# Reshaping a minibinder for DNA polymerase III subunit chi

The target was DNA polymerase III subunit chi from Alcaligenaceae.

Target sequence: MVRIDFAFGAPDRLRMACQVVRKHYLAGRPLVVYTQDAQELARFDRLLWSFEPTAFIPHVLAGDPLAAESAVTLTSSLPTELPGGGATGLPPWLINLDAGCPPTAEGYERILEIVSDRDDDKQAARERWRQYQSAGHTLNAHDVSGRAAGSADSARPSR

Starting minibinder: QENLSEEERRRRLRERAEYDPKARLQYAMEEHGRRLRAAGASPDEMARLGQRAMEEFTTGKPVQ

All structures here were computed, and every verdict on binding came from a prediction of the interface rather than a measurement.

## Helices 2 and 3 at the target's loops

The first variant, E30F+Q51R, brought a predicted gain over the starting design. On binder helix 2, E30 had only grazed the target's Y25, A55 and F56, whereas phenylalanine settled against target T54. On helix 3, Q51 had brushed target W49, while arginine formed a salt bridge with target D64 and leaned on L66. Either the added nonpolar surface or the charge pair could have helped. This variant became the current lead.

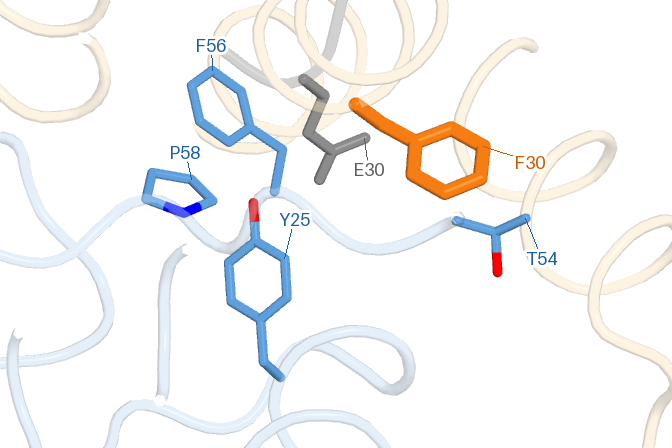
E30F beside target Y25, T54, F56 and P58, with the old side chain in gray, the new one in orange and target residues in blue. Each close-up shows one of several predicted models, with close polar atoms joined by dashes; some don't hold up in repeat predictions, and the text doesn't count them.

With R37V, computed binding went up. The arginine on helix 2 had hydrogen-bonded to the target backbone at E52, P53 and A55, and valine kept only the packing against P53. Those bonds were apparently dispensable, perhaps because immobilizing a long, charged side chain and stripping away its water offsets their benefit. V37 was carried forward.

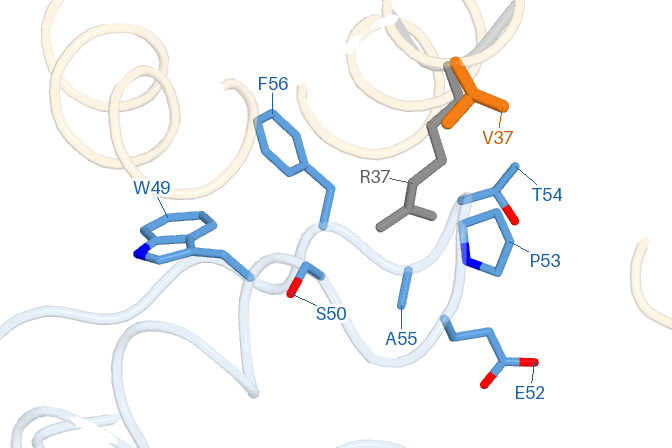
R37V beside target W49, S50 and the stretch from E52 to F56.

## Helix 1, the loop and the start of helix 2

E6H+D20Y was predicted to weaken binding. On helix 1, E6 gave up a salt bridge with target R22, and histidine rested on target T54 instead. In the binder's loop, D20 had hydrogen-bonded to the backbone of target A87, but tyrosine found no lasting partner. Binder K22 also lost its hydrogen bonds to the target backbone, so the cost may have been spread over several polar contacts.

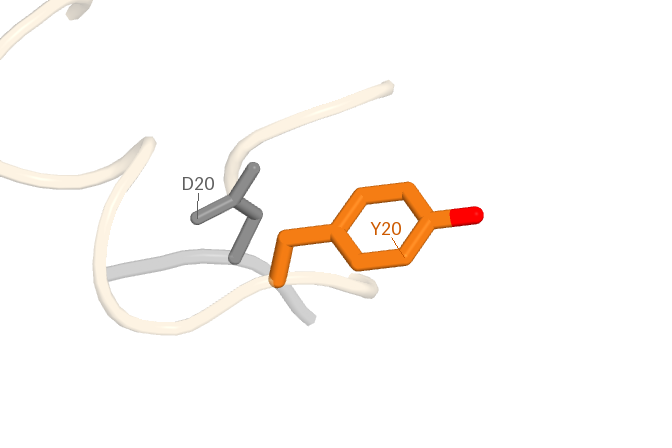
D20Y, with the old binder laid onto the new pose and no target residue close enough to draw.

Q26I+P43Q produced a large predicted loss. Binder Q26 had lain against target Y25, while P43, on helix 3, had hardly reached target S50. The variant could not be placed reliably on the target, leaving no new contacts to explain the result.

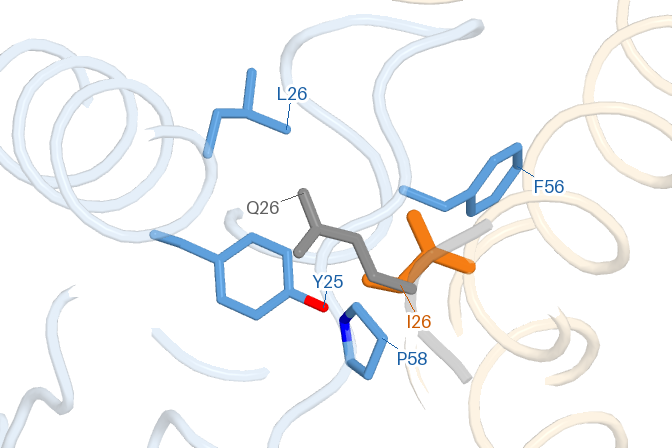
Q26I with target Y25, L26, F56 and P58.

For D20H+K22I, computed binding went down sharply. Histidine lost the binder loop's hold on target A87. Binder K22 had hydrogen-bonded to the target backbone at S70 and G84 and touched G86, whereas isoleucine, whose side chain cannot donate a hydrogen bond, simply sat against target G85. Exposed backbone probably suits a polar partner, although neither mutation was tested alone.

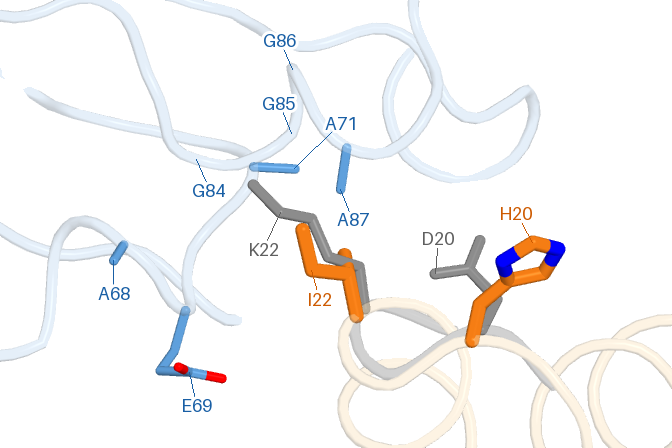
K22I and D20H near target A68, E69, A71 and G84 through A87.

## Helix 3 and its neighbors on helix 2

L49Q+E55R was predicted to strengthen binding greatly, and it became the current lead. The direct contacts did not explain why. Binder position 49 only skimmed target F56 before and after, and R55 touched target L66 less than E55 had. Elsewhere, however, binder F30 gained packing against target Y25 and F56. The pair may have acted indirectly, by changing how the helices sat on that aromatic surface.

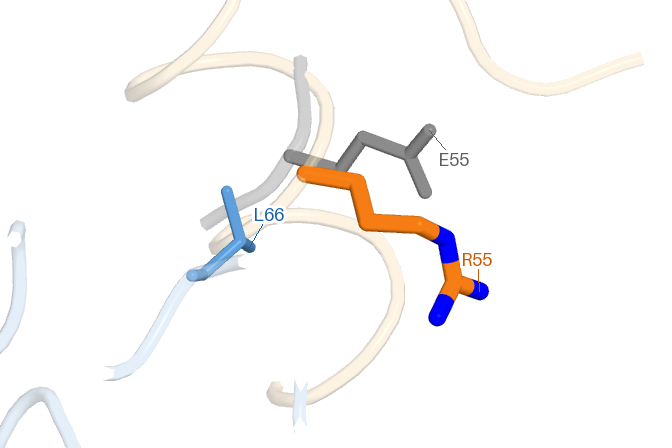
E55R next to target L66.

R51Y was inferior to the current lead by the score. Binder R51 by now formed a salt bridge with target D45 and lay along W49. Tyrosine turned instead to target V60, D64 and L66, with a hydrogen bond to D64. Arginine can pair with an acid while resting on an aromatic ring, and that combination seemed worth more than the new packing.

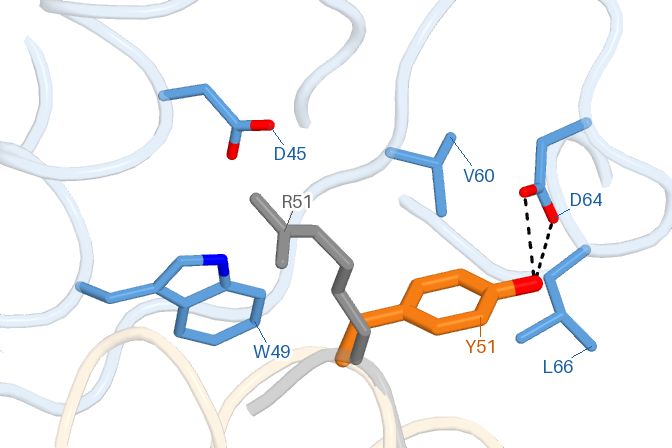
R51Y among target D45, W49, V60, D64 and L66.

G50F was predicted to be harmful. The glycine on helix 3 had made only faint contact with target W49 and F56. Phenylalanine pressed against both, but the binder shifted, and its L25 moved from target P58 to F56. The lack of a side chain at this position probably let the helix approach closely without disturbing the rest of the interface.

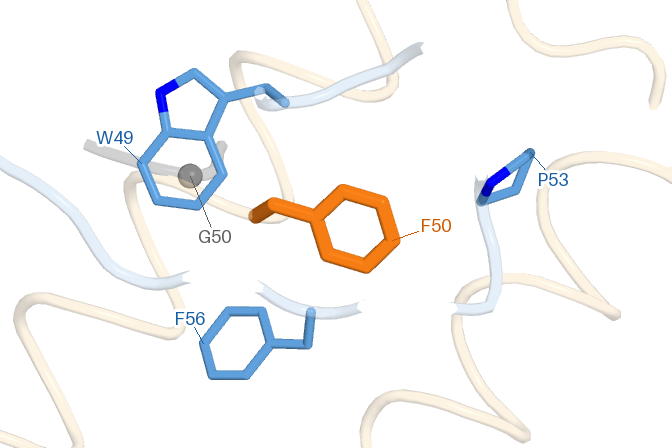
G50F facing target W49, P53 and F56.

V37A+Q49F sent computed binding far down. Alanine still reached target P53, as valine had, while F49 made no consistent target contact in place of glutamine's light touch on F56. The binder shifted, its M29 lost target W49, and its E6 came near the like-charged target E52. This rearrangement could account for the loss, but it could not be assigned to either mutation.

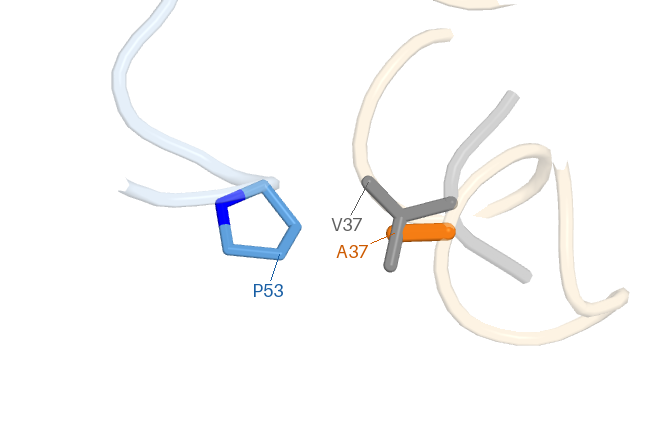
V37A beside target P53.

A47I led to a predicted loss. The alanine on helix 3 had fitted against target W49, and isoleucine kept that contact while adding target R46. Farther away, binder E6 and R34 both let go of target T54. A small residue may seat this helix better, and alanine also favors a helix more than the beta-branched isoleucine does.

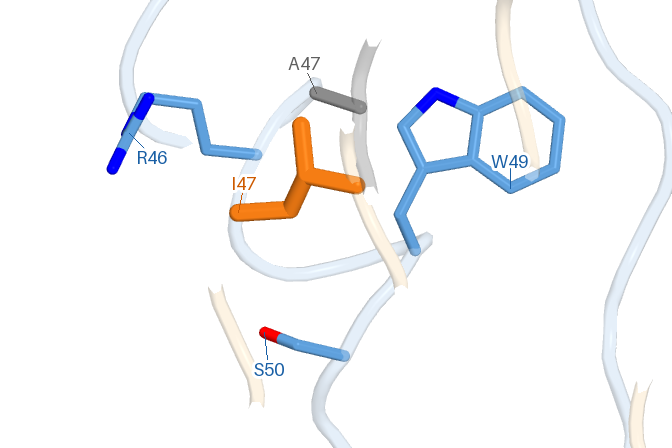
A47I with target R46, W49 and S50.

V37R+P43A was predicted to be harmless, leaving computed binding about level. Arginine kept the contact with target P53 and hydrogen-bonded to the backbone of W49, E52, P53 and A55. Binder position 43 remained at the fringe of target R46 and S50. Once more, arginine's hydrogen bonds brought no evident advantage, though P43A or the changed background may have masked its earlier cost. The current lead kept V37 and P43.

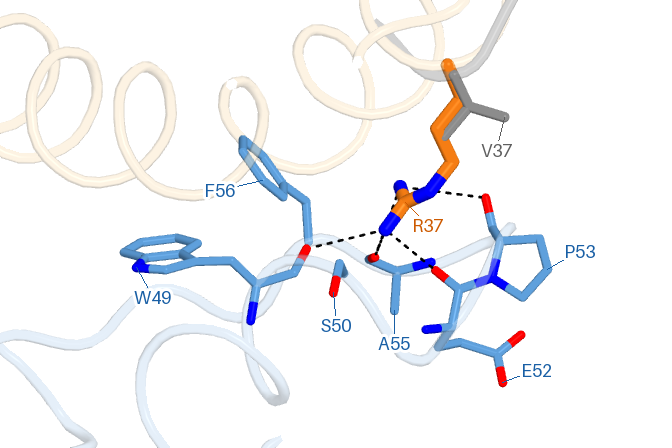
V37R alongside target W49, S50, E52, P53, A55 and F56.

## The surface around target F56 and P58

On its own, F30V caused a large predicted loss. In the current lead, this helix 2 ring nestled among target Y25, L26, A55, F56 and I57, spanning a helix and a loop. Valine scarcely reached target T54 and A55. Being hydrophobic was evidently insufficient here, and the site appeared to need the reach and broad face of the ring.

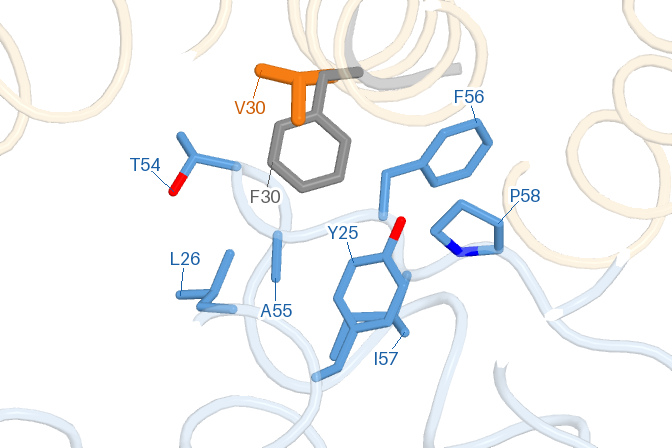
F30V amid target Y25, L26 and T54 through P58.

Computed binding went down with R34A+M54F. Alanine removed binder R34's contact with target T54. On helix 3, M54 had touched target W49 and P58; phenylalanine kept P58 but traded W49 for V60, L66 and S70. Binder F30 also slipped away from target Y25 and L26, so the added contacts may have come at the expense of more valuable ones. Either mutation could have been responsible.

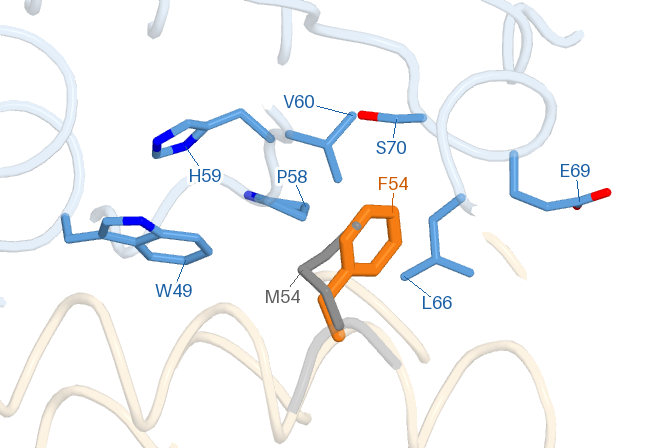
M54F with target W49, P58, V60, L66 and S70 among the surrounding residues.

M29I+R51Y was far inferior by the score. Binder M29 had tucked against target W49, F56 and P58, and R51 had paired with target D45. No dependable arrangement of the new complex emerged. Because R51Y alone had been less damaging, M29I probably added to the loss, perhaps because a branched side chain could not follow methionine's long, flexible path between the rings.

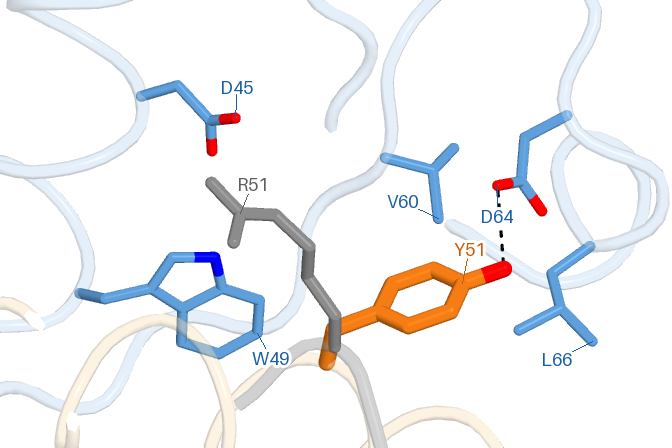
R51Y shown with target D45, W49, V60, D64 and L66.

F30I+A47Q was predicted to weaken binding severely. Like valine, isoleucine at binder position 30 gave up the ring's broad contact for a glancing one with target T54 and A55. Glutamine kept alanine's contact with target W49, reached R46 and hydrogen-bonded to D45, while binder R51 came off W49. The resemblance to F30V suggested that losing the ring was costly, although A47Q may have contributed.

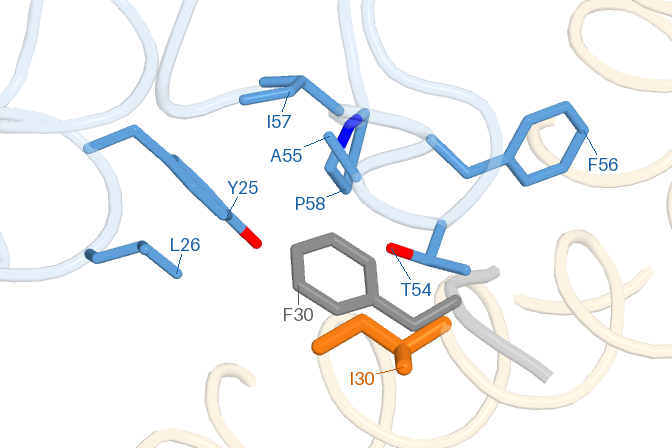
F30I near target Y25, L26 and the loop from T54 to P58.

G33R+T58K was predicted to be very harmful. Binder G33 had sat just within reach of target P53 and F56. Arginine pressed on both and on T54, and hydrogen-bonded to the target backbone at W49, P53 and A55. Binder T58 had rested on target L66 and E69; lysine kept L66 and bonded to the backbone of E69. The binder shifted and its L25 left target P58, as with G50F, hinting that bulk in place of glycine had again displaced the helices.

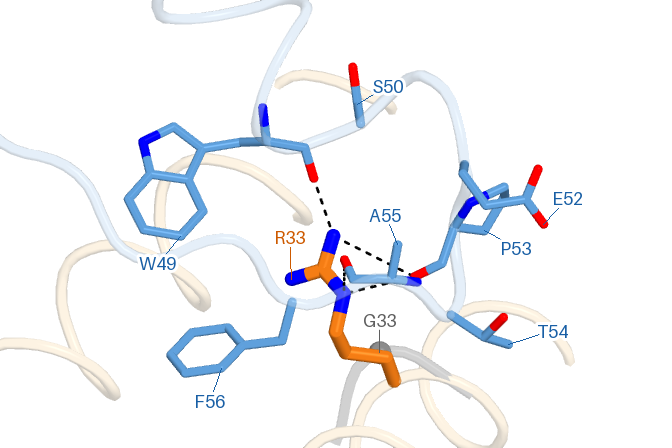
G33R, with the old binder laid onto the new pose, beside target W49, S50 and E52 through F56.

## What this target wants from a binder

The best design overall came from the L49Q+E55R variant and carried E30F+R37V+L49Q+Q51R+E55R. It showed a large predicted gain over the start, with a confidently modelled interface.

Final sequence: QENLSEEERRRRLRERAEYDPKARLQYAMFEHGRRLVAAGASPDEMARQGRRAMREFTTGKPVQ

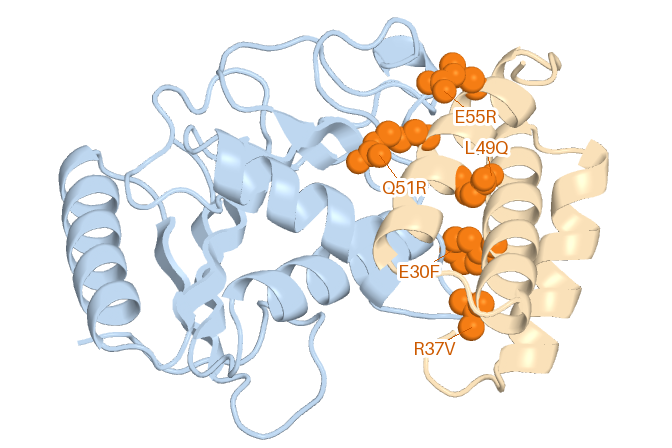
The whole final complex, with the target in pale blue, the binder in pale orange and side chains that differ from the start as orange spheres.

The predictions favored a binder that covered the target's nonpolar surface around Y25, W49, F56 and P58. On helix 2, the clearest preference was for phenylalanine at position 30, with support for a flexible methionine at 29 and a compact valine at 37. On helix 3, they favored arginine at 51, near target D45 and W49, and small residues at 47 and 50. Binder Q49 and R55 were favored as a pair, for unclear reasons. Keeping the binder's D20, K22, Q26, G33, R34 and M54 also looked prudent, although each was changed only alongside another residue.

The predictions argued against shorter, branched side chains at binder position 30 and against added bulk where the helices approached target W49 and F56. Extra hydrogen bonds or packing at a mutated residue were a poor guide to computed binding, since several variants gained them while losing contacts elsewhere and fared worse.